# Tuning a nanobody against a YbeY-like hydrolase

The target is a YbeY-like metal-dependent hydrolase from Desulfovibrio.

Target sequence: MDECVVVVEYPAHAWLSPFAPRELAVAVRAMAHTAANLTCSTSLSVDLHLVDDAAIQFANRKYMACAGPTNVLSFPGGEGMRGILLFSLDTFGRECLLYGQEPATHILRLLAHGMGHLAGLGHGAVMDTVCAACFEAARVAVD

Starting nanobody (numbered sequentially, not by an antibody scheme): DVQLQASGGGSVQAGGSLRLSCVASQNVFSDSFAGWYRQVPGSQRERVALIIGSLILYAGSVEGRFTISRDNAKNSIYLQMNNLKPEDSAVYYCRAEDGEDYWGQGTQVTVSS

Computed backbone of the complex, before any changes:
Amino acid sequence: MDECVVVVEYPAHAWLSPFAPRELAVAVRAMAHTAANLTCSTSLSVDLHLVDDAAIQFANRKYMACAGPTNVLSFPGGEGMRGILLFSLDTFGRECLLYGQEPATHILRLLAHGMGHLAGLGHGAVMDTVCAACFEAARVAVD
Amino acid sequence: DVQLQASGGGSVQAGGSLRLSCVASQNVFSDSFAGWYRQVPGSQRERVALIIGSLILYAGSVEGRFTISRDNAKNSIYLQMNNLKPEDSAVYYCRAEDGEDYWGQGTQVTVSS
């Protein structure tokens, strides 16, 4: 299944995203295709969930044994299961405000990094290469 | 056309338990998004419990007391609510999302002290 489902947990927070859910679905699908090709993997099936700080903080604590909210979490799919990206719109908005990040570029950069982790990559040159390719593929797909 | 039917609400004393059920007319709770939200009049709906694929998330105020579960064979999700408190009083809504967003009609929970 190549479809990407984008879920907005709190519809009232959707205005914080520079892209509509359907545009994000296109971007994430392009990233997944790119990451799978570059890692010589089978296709990646990924869903994106736009959440708040409370939800991602809970997930970070419970599933990653880490404290605090974060911008994106990646949960690779098991056998027959889809991969999951949790993305905090609250943390994203704060980073754009505090660090002067351009919203469209920043969200695609963060999602590309999350995709690299879903593809099984750790930090390093391969991750950097895959992230750059995912970012560019997504930017072209949503332009 | 998908319909979600929420049930199981009612009145209980503090410390009591209730189990909410939400039955969908089609299989929309599979390996996608499902959840329970609640709303007190004059406030926004708030997250209570979510199933996101293999992940389960709870609001901090209900963690340890509420349990969400899913039964795909019955196209249903459930919310087991234990040790209920007056502040849990609200209308509880179930939600599914599988490309389209579906909400149940709500079921009232009232907890008296």

All structures and binding effects here come from computer modelling, not measurement.

## The CDR2 loop and its neighbours

The predicted affinity of the S54N/L55E mutant comes out far behind the starting design, our first reference. In CDR2, Ser54 only brushes the target, while Leu55 nestles among target Tyr63, Phe75, Ile84 and Leu86. The mutant cannot be placed reliably, plausibly because glutamate pays heavily to shed its water in such an oily pocket.

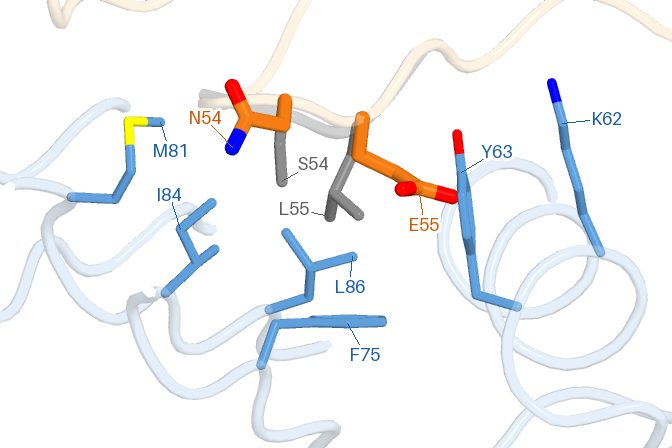
S54N/L55E overlaid on the reference pose near target Tyr63, Phe75, Ile84 and Leu86, with old side chains gray, new ones orange and target residues blue. The close-ups each come from a single predicted structure, whose polar contacts are dashed; the description keeps to bonds found in a majority of the models.

Following F33I/S54D, the target is expected to be bound much worse than by the reference. Phe33, in CDR1, lies against target Val7 and His49. Isoleucine changes that shape, while aspartate brings charge near target Met81 and Ile84. No dependable complex emerges, and either mutation could be responsible.

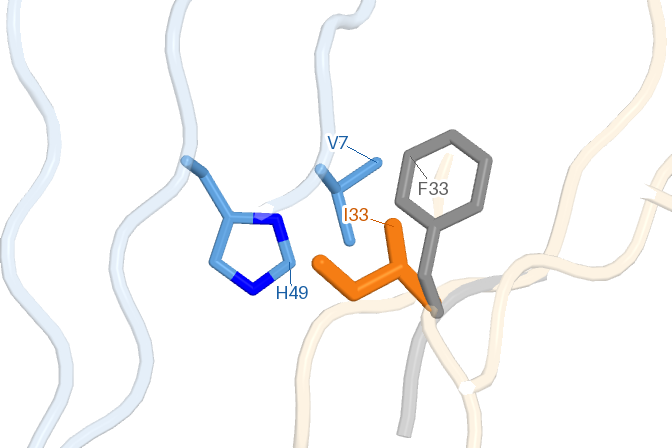
F33I overlaid on the reference pose beside target Val7 and His49.

The L55R/R95N mutant is predicted to bind far less tightly, and its position is uncertain. Arginine puts charge into Leu55's pocket. Meanwhile, CDR3's Arg95 normally hydrogen-bonds to the backbone of target Val8 and Glu9, which asparagine may be too short to reach.

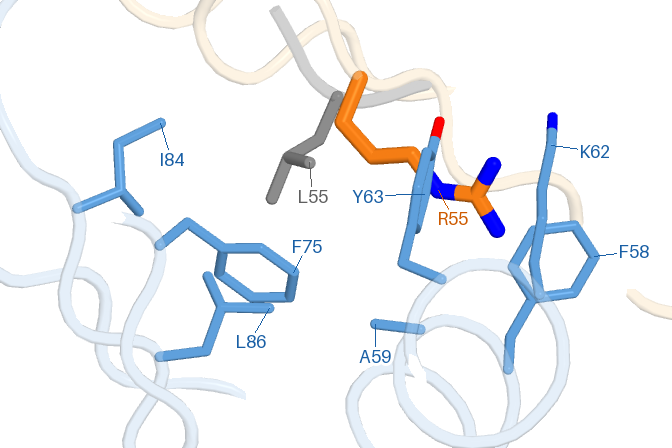
L55R overlaid on the reference pose among target Tyr63, Phe75, Ile84 and Leu86.

For L50V/L57W, computed affinity falls well short of the reference. In CDR2, Leu50 touches target Glu9, and Leu57 rests on helical target residues Phe58 and Ala59. Valine may leave a gap and tryptophan may crowd the helix, but there is no trustworthy structure to decide between them.

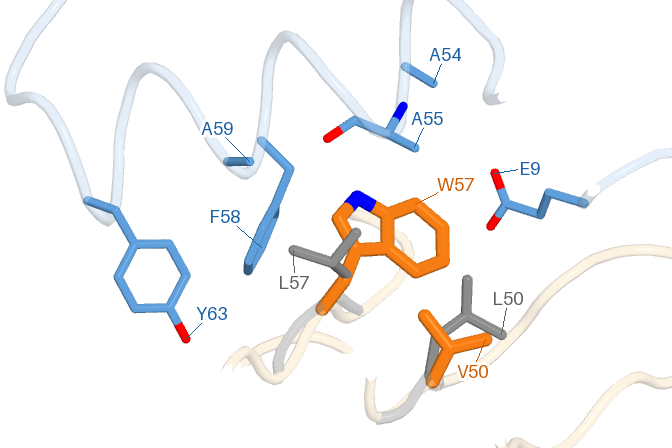
L50V/L57W overlaid on the reference pose near target Glu9, Phe58 and Ala59.

With L55K/R95K, the target should be held much more weakly, according to the prediction, and no convincing arrangement appears. Lys55 again brings charge to the hydrophobic pocket. Lys95 stays positive but lacks arginine's broad hydrogen-bonding head, so even this conservative swap could contribute.

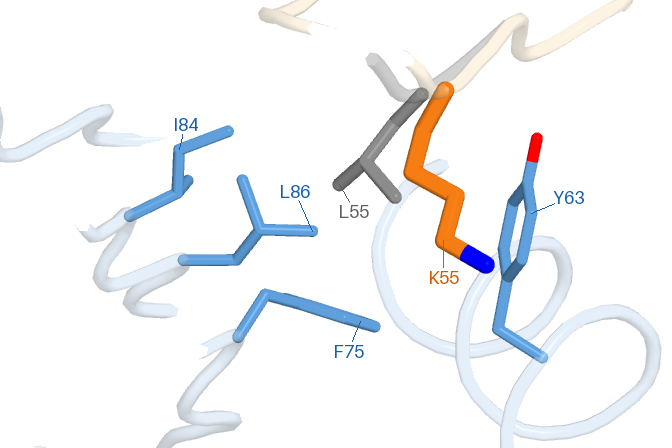
L55K overlaid on the reference pose among target Tyr63, Phe75, Ile84 and Leu86.

## The target's first strand and the pocket around Phe75

The F33E/E97V mutant is modelled as a far weaker binder. Phe33 and CDR3's Glu97 both lean on target Val7. Valine seems a reasonable partner there, but Glu33 could repel nearby target Glu9. That remains a guess, since the mutant's placement is unreliable.

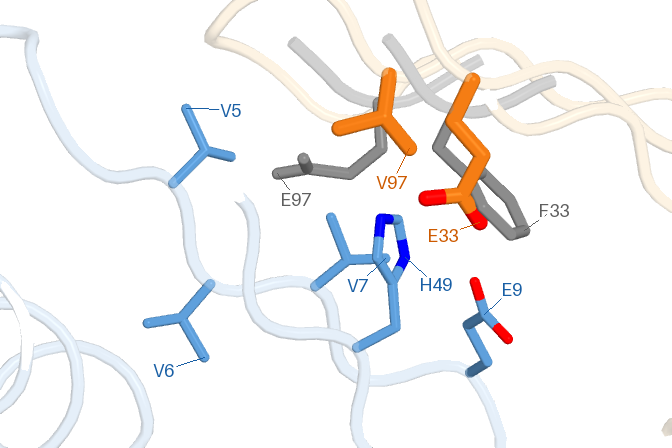
F33E/E97V with target Val5, Val7, Glu9 and His49.

The expected affinity of G53T/L55W trails the reference by a wide margin. Gly53 grazes target Ile84, and threonine adds bulk where there was no side chain. Trp55 is hydrophobic but may overfill the pocket that held leucine. The complex is too uncertain to confirm either clash.

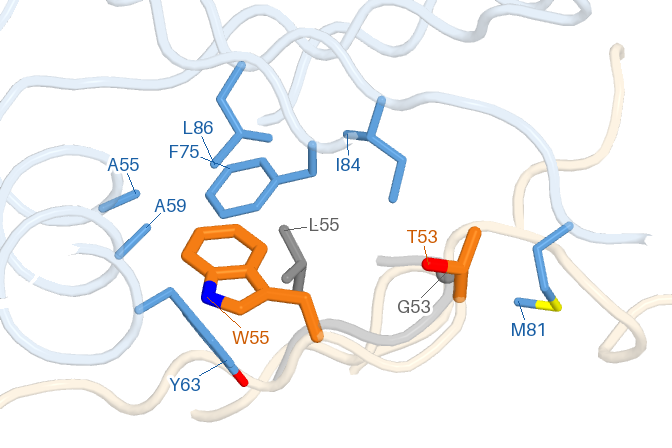
G53T/L55W overlaid on the reference pose near target Tyr63, Phe75, Ile84 and Leu86.

Following L55I/E97A, the target is predicted to be bound better, and this mutant becomes the reference. Ile55 keeps contact with target Tyr63, Phe75 and Ile84, though not Leu86, and Ala97 still touches target Val7. With no new partners, the contacts do not explain the gain. Isoleucine preserves leucine's size and greasiness, while alanine removes a charge from beside a nonpolar residue; either might help.

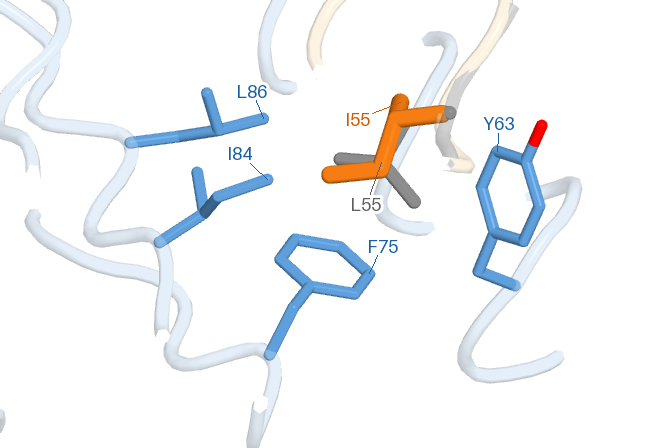
L55I with target Tyr63, Phe75, Ile84 and Leu86.

The I55R/D98N mutant is expected to bind much less tightly than this new reference, and it finds no well-defined position. CDR3's Asp98 only skims target Val5, so the likelier cause is arginine displacing Ile55 from its nonpolar surroundings.

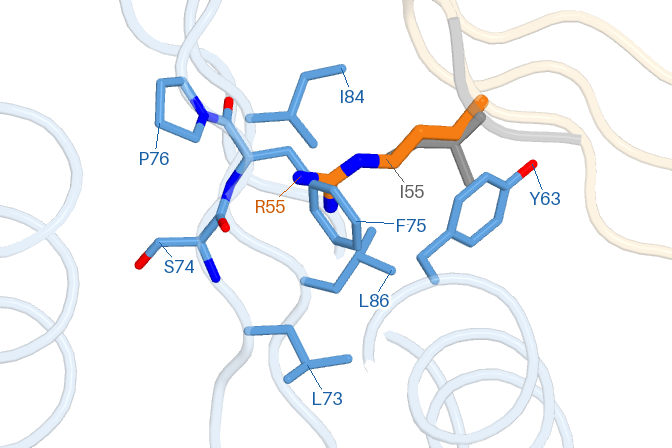
I55R overlaid on the reference pose among target Tyr63, Phe75, Ile84 and Leu86.

## Around target Met81 and Ile84

For D31N/I52T, predicted affinity lands far below the reference. CDR1's Asp31 makes only glancing contact with target Met81, whereas CDR2's Ile52 sits against target His49 and Ile84. Smaller, more polar threonine probably covers that surface poorly, although no reliable structure is available to check.

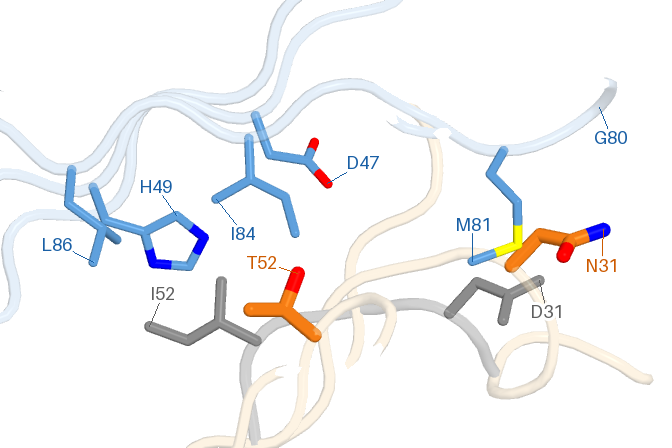
D31N/I52T with target His49, Met81 and Ile84.

After S54P/D98R, the target is modelled as more tightly bound, and both mutations join the reference. Ser54 had just grazed target Tyr63; Pro54 settles against target Met81 and may also stiffen CDR2. Arg98, like the aspartate before it, only skims target Val5. In the binder's framework, Tyr37 shifts its hydrogen bond from the backbone of target Glu9 to the side chain. Proline offers the more visible explanation, but it is not tested alone.

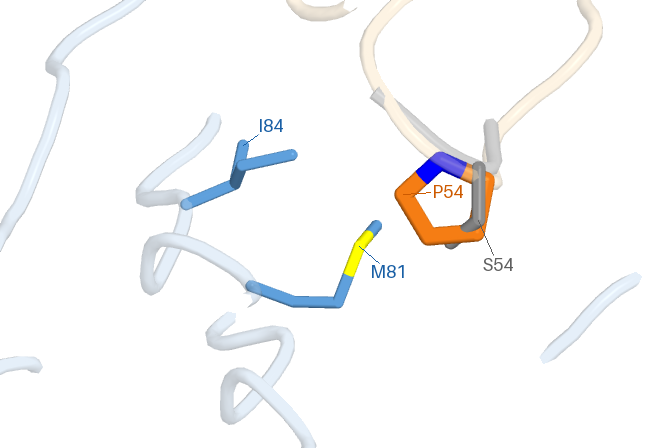
S54P with target Met81 and Ile84.

## The helix at target Phe58 and the loop at Glu9

The F33W/Y58W mutant is predicted to bind far less tightly than the updated reference. Both tryptophans inherit the old partners: target Val7 and His49 for Trp33, and target Phe58 for CDR2's Trp58. Elsewhere, however, binder Tyr37 loses its hydrogen bond to target Glu9, and binder Leu57 leaves target Phe58. The larger rings may prop the surfaces apart.

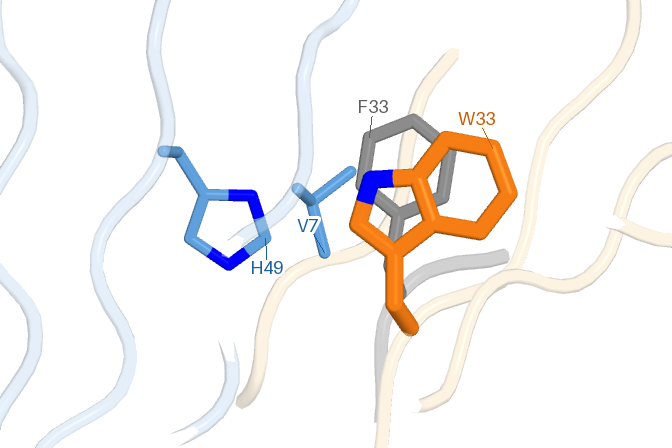
F33W with target Val7 and His49.

The computed affinity of I55S/L57F is much lower than the reference's, with no credible placement. Ile55 by now reaches target Leu86 as well, and small, polar serine would probably leave its pocket underfilled. Phe57, like tryptophan earlier, may be too bulky against target Phe58 and Ala59.

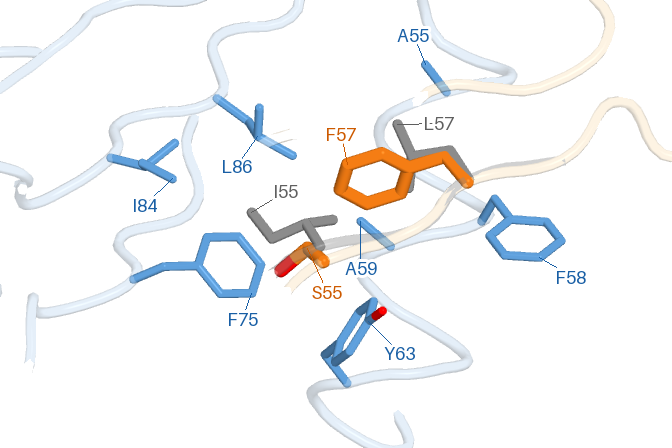
I55S/L57F overlaid on the reference pose near target Phe58, Ala59, Tyr63, Phe75 and Ile84.

Following F33S/G99S, the target is expected to be bound far better, and this pair is carried forward. Ser33 gives up phenylalanine's contacts with target Val7 and His49 and instead hydrogen-bonds to target Glu9. CDR3's Ser99 just brushes target Val5, as glycine did.

The binder's framework contacts rearrange too. Tyr37 loses its hydrogen bond to target Glu9, and Arg47 loses its salt bridge and packing with that residue. In exchange, Arg45 lies against target Tyr10 and makes a backbone hydrogen bond with it, while Arg47 bonds to the same tyrosine's backbone. A small hydroxyl at binder position 33 may let this target loop seat differently, in a way that isoleucine, glutamate and tryptophan would not. Still, Ser99 could share the credit.

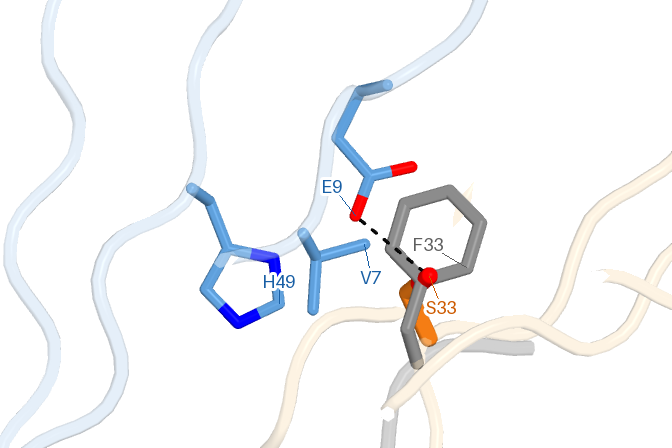
F33S with target Val7, Glu9 and His49.

The D31E/R95E mutant is predicted to bind much less tightly than the reference. Neither Asp31 nor Glu31 makes a lasting contact. Arg95, though, hydrogen-bonds to the backbone of target Val8 and now forms a salt bridge with target Glu9. Glu95 replaces both interactions with two negative charges close together. Binder Tyr37 and Arg45 also lose their hold on target Tyr10, suggesting that the repulsion unsettles the whole loop.

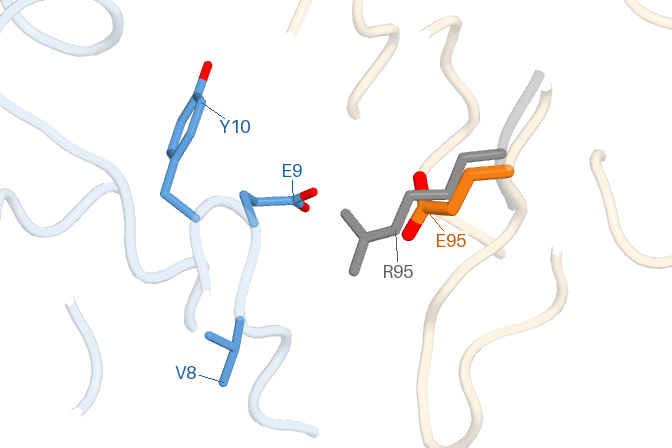
R95E with target Val8, Glu9 and Tyr10.

## What this target wants from a binder

The best design combines F33S/S54P/L55I/E97A/D98R/G99S. It is predicted to bind far better than the start, with a confidently modelled interface.

Final sequence: DVQLQASGGGSVQAGGSLRLSCVASQNVFSDSSAGWYRQVPGSQRERVALIIGPIILYAGSVEGRFTISRDNAKNSIYLQMNNLKPEDSAVYYCRAARSEDYWGQGTQVTVSS

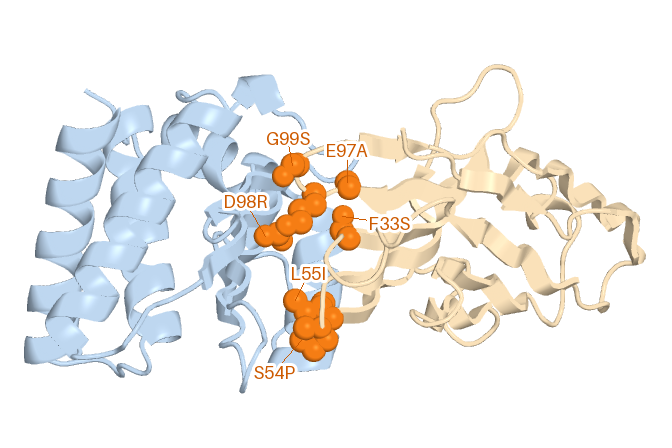
The final complex, with the target pale blue, the binder pale orange and side chains that differ from the start as orange spheres.

The predictions favor a compact, hydrophobic CDR2. Binder position 55 suits isoleucine or leucine against target Tyr63, Phe75, Ile84 and Leu86; every mutant with a charge, serine or tryptophan there fares badly. Binder Ile52 covers target Glu9, His49 and Ile84, and proline is the preferred neighbour at 54. Along the target helix, binder Ile56 makes backbone hydrogen bonds with target Lys62 and Tyr63, while binder Leu57 and Tyr58 meet target Phe58. Framework Glu63 adds a salt bridge to target Arg61.

Around target Glu9, the predictions favor hydrogen-bond donors and positive charge, supplied by binder Ser33 and Arg95. The binder's Tyr37, Arg45 and Trp103 surround target Tyr10, and its Arg47 pairs with target Asp52. In CDR3, Ala97 is compatible, and Arg98 ends up against target Val5 and salt-bridged to target Asp47, though close to the like charge of target Arg82.

Because mutations always came in pairs, these preferences are inferences. The predictions argue most consistently against charge in the Phe75 pocket, acids facing target Glu9, replacing binder Arg95, and larger rings at binder positions 33, 55, 57 and 58.